Q: The target is an FHA domain-containing protein from Corynebacterium, possibly just one domain of it: MRATVEISSIDDVPEALRALTDREPSEWVALRAVDTTPGGKLRVYAGRLAGRHQPGPNGTLAAELRVAPGAQVTVWVESGHEHYVLAQSEGLRLDGTALERGQVGRIAAGHLAVTLRNTGEETGRALLFGRVS

The starting binder is a nanobody, numbered sequentially along its chain: QVQLVESGGGLVQAGGSLRLSCAASGFLRNVWRMEWYRQAPGKEREGVAVLEGSGHGTRYADSVKGRFTISRDNAKNTVYLQMNSLKPEDTAVYYCNVFADISPKEDAYYWGQGTQVTVSA

Backbone model:
């Protein structure tokens, strides 16, 4: 079975998506961990995620995620989008793939969810991008 | 170590129902997600339904909302997909997968081999 996450770099993320993080973000929304422990939060720069939204180009998503040490969160995503996750901290794993700080995990369209796990001792930080594919 | 085996596929007329099962053989430490995917001939694999390991959070593809229900047996390593009001466009091989940890710092997806669902007009 082909791996879900393909390792790439920030340069492989469309510049128009990266630029969306310059926008005014939504308020934070808490995310529950996959287990019973509260595990993180996100906010949205553009698009719609987890009950938060901000205006942006049609078919796009830009969001910031934070994941508590030792926690994991699952985020419901649009299956019509491809997604990119930029790791901004150490210890992050995206759907079973380790991402070093600065690496991007790419996920093709067709998935309804992604899970970001933080195996580190500090708050996990990541950006999530999506675009219609 | 862990193997997933789907069953319950078959041929059914449009409007009918099928219930797919996915049984795990082996030990699963912590299950974070259970999912069903499908792949029709000539198309990319697409997600159909997701169930969080807690059993409370679900998500469905728009094309199946209201018709399909994912669930799990509380006591067992078995996940189900109840498919009602089936349409010819639901024809595909259906795969289950399970995302679970192996250790405190390691995790894996486990995939089944698939079960064919064919919906005749």
């Amino acid at each position: 079975m082909r791996a879900t996450v393909e390792i790439s770099s920030i340069d492989d993320v469309p510049e128009a998506l990266r630029a969306l993080t310059d926008r005014e973000p939504s308020e934070w929304v808490a995310l529950r961990a996959v287990d019973t422990t509260p595990g993180g939060k996100l906010r949205v720069y553009a698009g719609r995620l987890a009950g938060r939204h901000q205006p942006g180009p049609n078919g796009t998503l830009a969001a910031e995620l934070r994941v508590a040490p030792g926690a994991q969160v699952t985020v419901w995503v649009e299956s019509g989008h491809e997604h990119y996750v930029l790791a901004q901290s150490e210890g992050l794993r995206l759907d079973g793939t380790a991402l070093e700080r600065g690496q991007v995990g790419r996920i093709a369209a067709g998935h309804l969810a992604v899970t970001l796990r933080n195996t580190g001792e500090e708050t996990g930080r990541a950006l999530l991008f999506g675009r219609v594919s | 170590q862990v193997q997933l085996v789907e069953s319950g596929g078959g041929l059914v007329q449009a409007g009918g129902s099928l219930r797919l099962s996915c049984a795990a053989s082996g030990f699963l430490r912590n299950v974070w997600r259970m999912e069903w995917y499908r792949q029709a001939p000539g198309k990319e694999r697409e997600g159909v339904a997701v169930l969080e390991g807690s059993g409370h959070g679900t998500r469905y593809a728009d094309s199946v909302k209201g018709r399909f229900t994912i669930s799990r047996d509380n006591a067992k390593n078995t996940v189900y997909l109840q498919m009602n009001s089936l349409k010819p466009e639901d024809t595909a091989v259906y795969y289950c997968n399970v995302f679970a940890d192996i250790s405190p710092k390691e995790d894996a997806y486990y995939w089944g081999q698939g079960t064919q669902v064919t919906v005749s007009a």

Where does it sit?

A: On target strands carrying T74, W76, R93, T115 and R117, and loops including D95 and G110 to L112. All structures and binding outcomes here are computational estimates, and none has been measured.

Q: Each step mutates the template, the best design so far. Does E46D+D107S improve binding, or is it a liability?

A: It's a large predicted liability. In CDR3, D107 forms salt bridges with target R93 and R117. Serine trades these for a hydrogen bond to target Q72, and other contacts with R117 disappear. Framework position 46 only grazes target G110 either way, so the lost charge is the likelier cause.

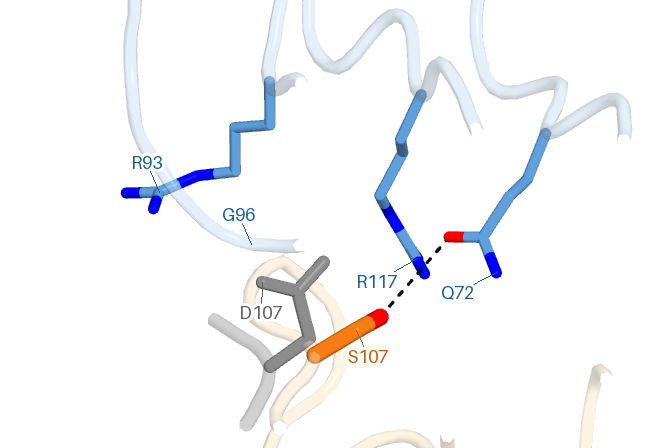
D107S beside target Q72, R93 and R117, with the old side chain gray, the new one orange and target residues blue. Each close-up shows one of several predicted models, with close polar atoms joined by dashes; the text goes by what most predictions agree on, which may be fewer bonds.

Q: Rate G47D+F99Y: helps, hurts, or neutral?

A: It helps in the predictions, and becomes the template. Framework position 47 keeps its backbone hydrogen bond with target G110, while aspartate adds packing against H111 and L112 and a bond to L112's backbone. In CDR3, tyrosine keeps phenylalanine's contacts and bonds to the target G96 backbone, presumably through its hydroxyl. Either mutation could account for the gain, which comes despite lost backbone bonds to target R117.

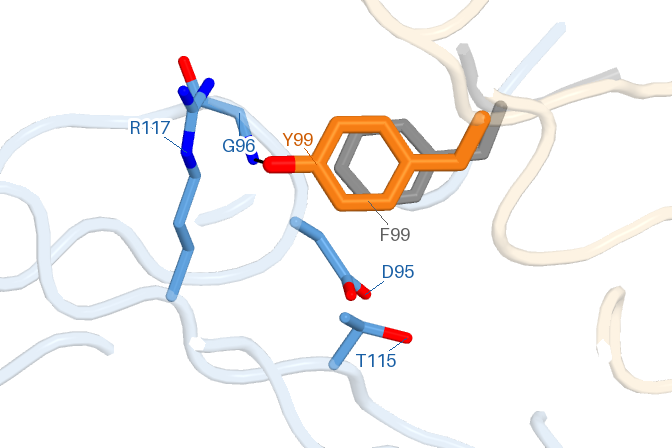
F99Y with target D95, G96, T115 and R117.

Q: Where does V48P+G53D land relative to the template?

A: Far below it, with no reliable pose predicted. Framework V48 only brushes target L112, and G53 in CDR2 brushes target V34, so contacts don't explain this. Proline might distort the framework strand, or the loop might need glycine's flexibility.

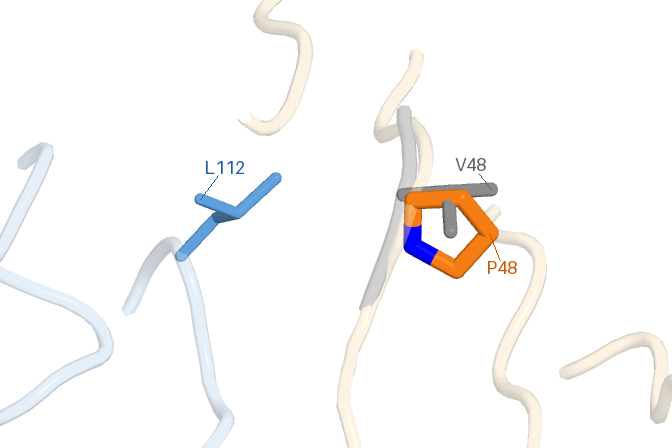
V48P near target L112.

Q: Does P104F+D107W improve binding, or is it a liability?

A: A liability, as modelled. P104's backbone bonds to target R117, whereas phenylalanine finds no stable contact. Tryptophan lies against target Q72 and R117 but cannot replace D107's salt bridges, suggesting that bulk is a poor substitute for charge here.

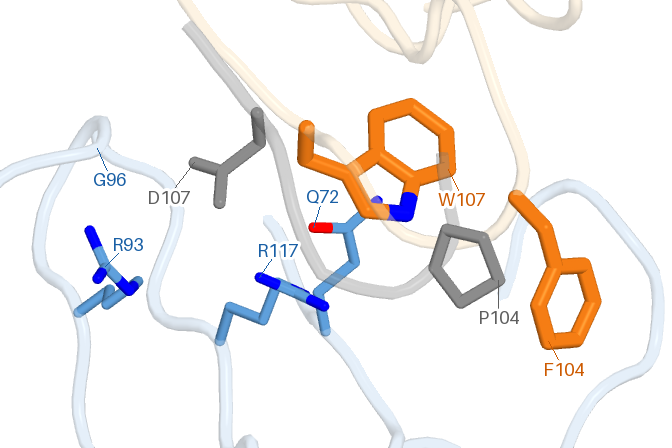
P104F+D107W with target Q72, R93 and R117.

Q: Rate D101Y+P104Q: helps, hurts, or neutral?

A: Neutral by prediction, so the template stays. Tyrosine rests against target R117, which D101 scarcely reaches, and glutamine preserves position 104's backbone bond to it. CDR3 gains further bonds to that arginine, but binder Y37 loses target H111, perhaps offsetting them.

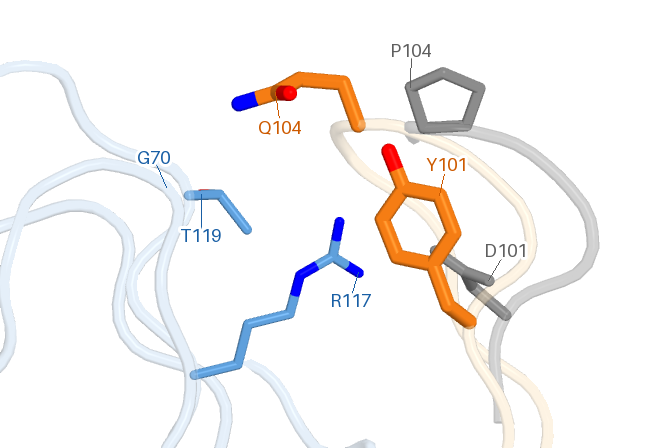
D101Y+P104Q with target G70, R117 and T119.

Q: Where does A49G+P104S land?

A: On par in the predictions, and it isn't kept. Framework position 49 remains at the fringe of target L112. Serine retains the bond to target R117, which uses the binder's backbone and so needn't depend on proline. Again, CDR3 gains hydrogen bonds while binder Y37 loses target H111.

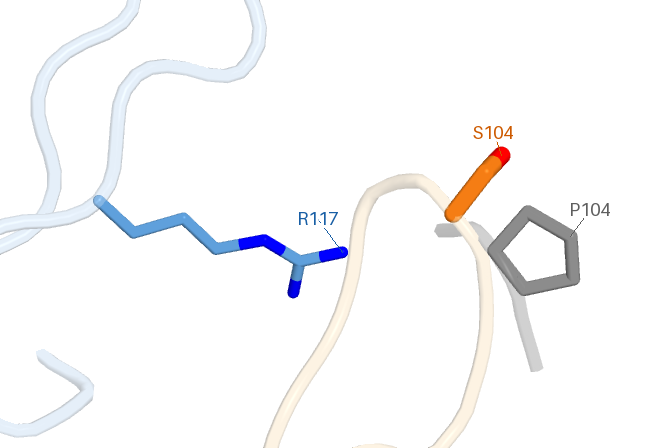
P104S beside target R117.

Q: Does Y99F+D107S improve binding, or is it a liability?

A: It's a large computed liability. Phenylalanine keeps tyrosine's packing but drops the bond to target G96. Serine hydrogen-bonds to target R117, yet the salt bridges are gone. The resemblance to the first step points toward D107S, without isolating it.

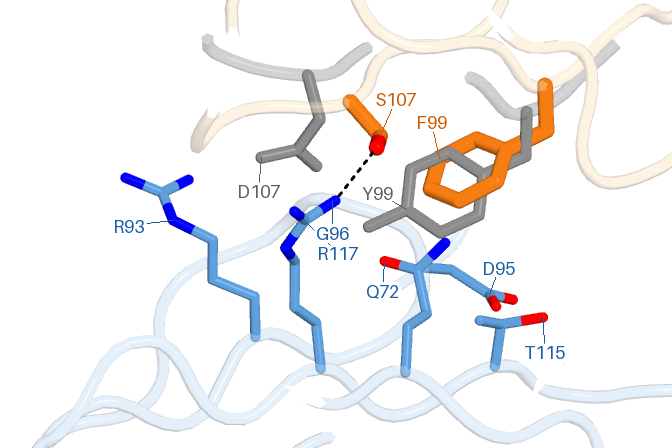
Y99F+D107S with target R93, D95, G96 and R117.

Q: Rate N30P+D47K: helps, hurts, or neutral?

A: It's predicted to hurt badly, leaving no dependable pose. N30 in CDR1 hardly meets target D35, whereas D47 fits against the target's G110 to L112 loop. A long, positive lysine probably suits that spot poorly, though proline could also disturb CDR1.

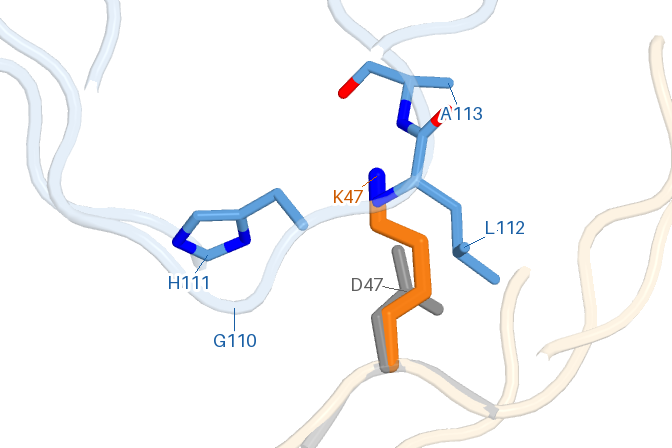
D47K, overlaid on the template's pose, with target G110 to A113.

Q: Where does D47E+Y99A land relative to the template?

A: Far below, and the predicted placement is too uncertain to give contacts. Glutamate keeps the charge but may be too long to bond with the target L112 backbone. Alanine removes the ring lying against target D95, G96 and T115. Either change could be responsible.

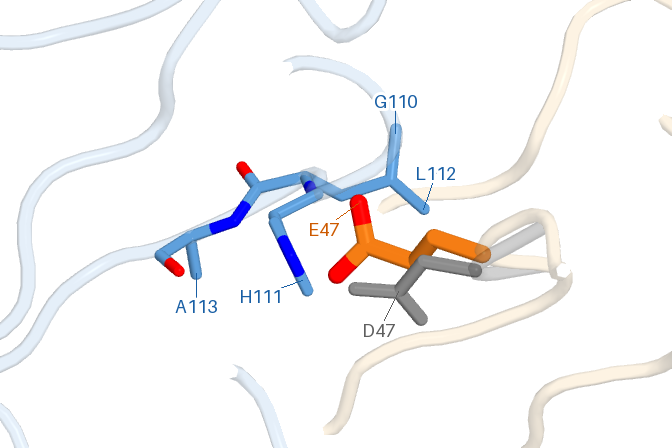
D47E, overlaid on the template's pose, with target G110 to A113.

Q: Does S54G+D107S improve binding, or is it a liability?

A: A large liability is predicted. Glycine loosens CDR2's contact with target V34, and S107 again offers just a hydrogen bond to target R117. D107S has now fared badly alongside three different mutations, strongly suggesting that the salt bridges matter.

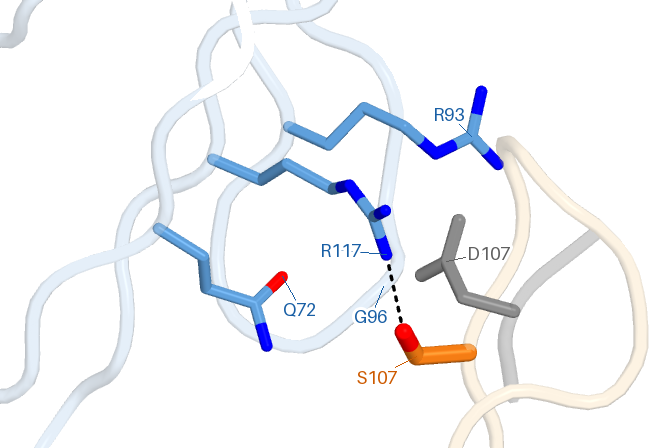
D107S with target Q72, R93, G96 and R117.

Q: Rate E52L+S103G: helps, hurts, or neutral?

A: It helps, as computed, and becomes the template. In CDR2, E52 lies against target V34 and W76, while leucine sits against T74 and W76. A hydrophobic side chain plausibly suits this largely nonpolar patch better than a charged one. Position 103 goes from no lasting contact to skimming target R117, and nearby binder K105 and E106 gain contacts, so glycine may contribute too.

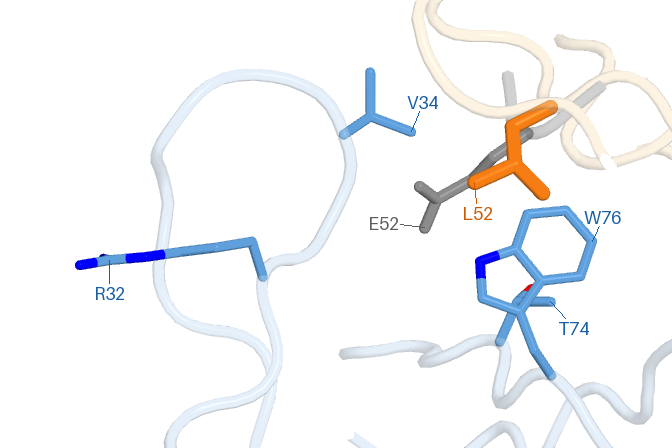
E52L with target R32, V34, T74 and W76.

Q: Where does V48Y+Y109R land?

A: Far below the template, with no trustworthy pose predicted. V48 has only glancing contact with target L112, as does CDR3's Y109 with target T4 and D95, so contacts explain little. Both steps that replace V48 fare badly, hinting at a structural role.

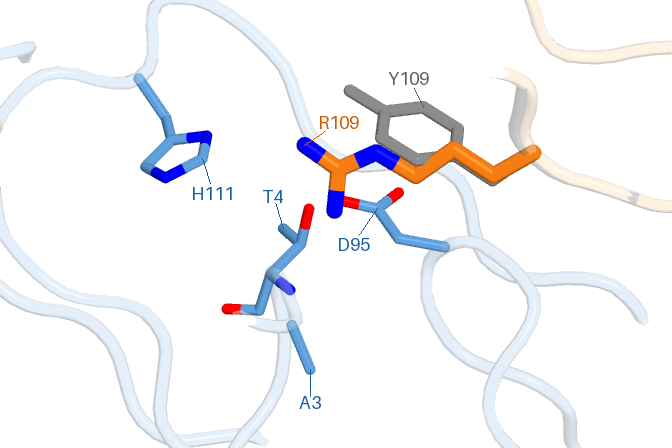
Y109R, overlaid on the template's pose, with target A3, T4, D95 and H111.

Q: Does Y99F+Y109N improve binding, or is it a liability?

A: It improves predicted binding, and both mutations carry forward. The smaller asparagine hydrogen-bonds to target T4, which Y109 only grazes. F99 keeps target D95 but gives up G96 and T115, while binder K105 and D107 gain bonds to target T119 and R93, respectively. The new bonds may outweigh the losses, though neither mutation is tested alone.

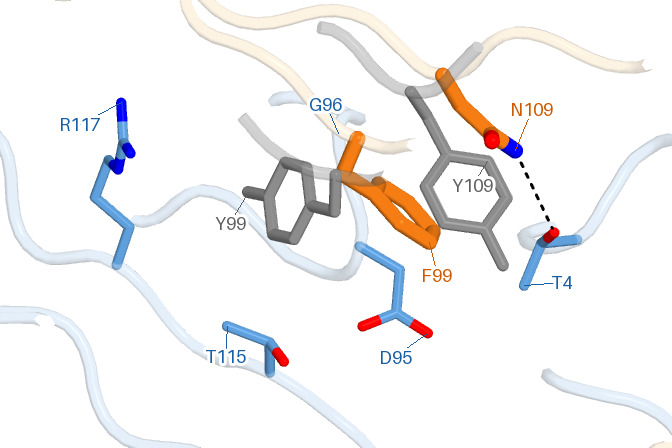
Y99F+Y109N with target T4, D95, G96 and T115.

Q: Rate D47K+F99H: helps, hurts, or neutral?

A: It hurts greatly in the predictions, which settle on no convincing pose. Lysine again replaces the aspartate that bonds to target L112, and histidine puts a smaller, more polar ring where F99 meets target D95. The repeat casts suspicion on D47K without clearing F99H.

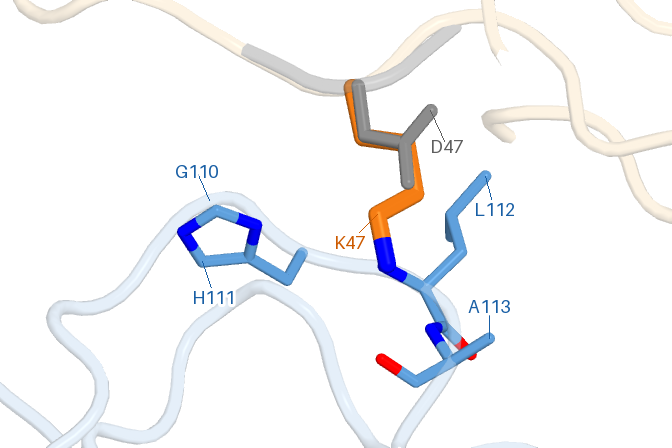
D47K, overlaid on the template's pose, with target G110 to A113.

Q: Where does L52A+F99Y land relative to the template?

A: Far below it, by prediction. Leucine covers target V34, T74 and W76, a patch alanine scarcely reaches. Tyrosine regains its bond to target G96, although binder K105 and D107 lose some contacts. Since earlier templates accommodate Y99, the lost leucine packing is the likelier cause.

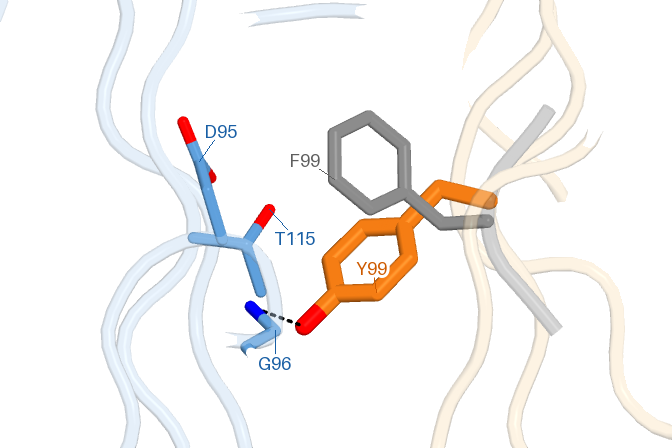
F99Y with target D95, G96 and T115.

Q: Which design is best overall?

A: The one carrying G47D+E52L+S103G+Y109N, with position 99 back to phenylalanine. It is predicted to bind far better than the start, with a confidently modelled interface: QVQLVESGGGLVQAGGSLRLSCAASGFLRNVWRMEWYRQAPGKEREDVAVLLGSGHGTRYADSVKGRFTISRDNAKNTVYLQMNSLKPEDTAVYYCNVFADIGPKEDANYWGQGTQVTVSA

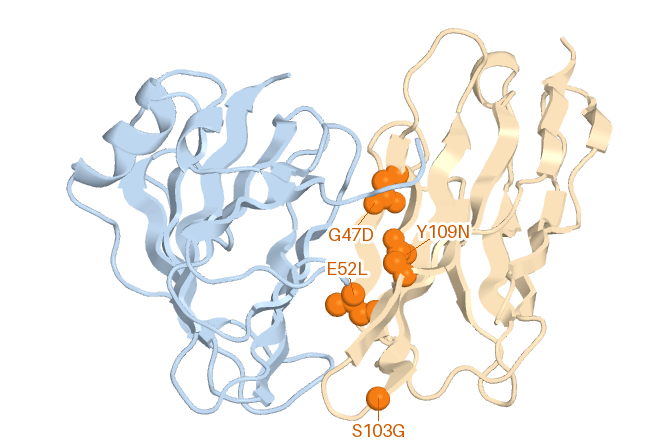
The final complex, with the target pale blue, the binder pale orange and side chains that differ from the start as orange spheres.

Q: What does this target want from a binder?

A: The predictions favor aspartate at binder position 107, pairing with target R93 and R117, and another at 47, fitted against the target's G110 to L112 loop. They favor leucine at 52, joining binder V50 and R59 around target W76. Phenylalanine or tyrosine suits 99, beside target D95, which also forms a salt bridge with binder R33. The best design adds a flexible glycine at 103 and a small, polar asparagine at 109.

Because the mutations come in pairs, these individual preferences are inferences. With that caution, the predictions favor keeping V48 and avoiding serine or tryptophan at 107, lysine or glutamate at 47, alanine at 52, alanine or histidine at 99, and arginine at 109.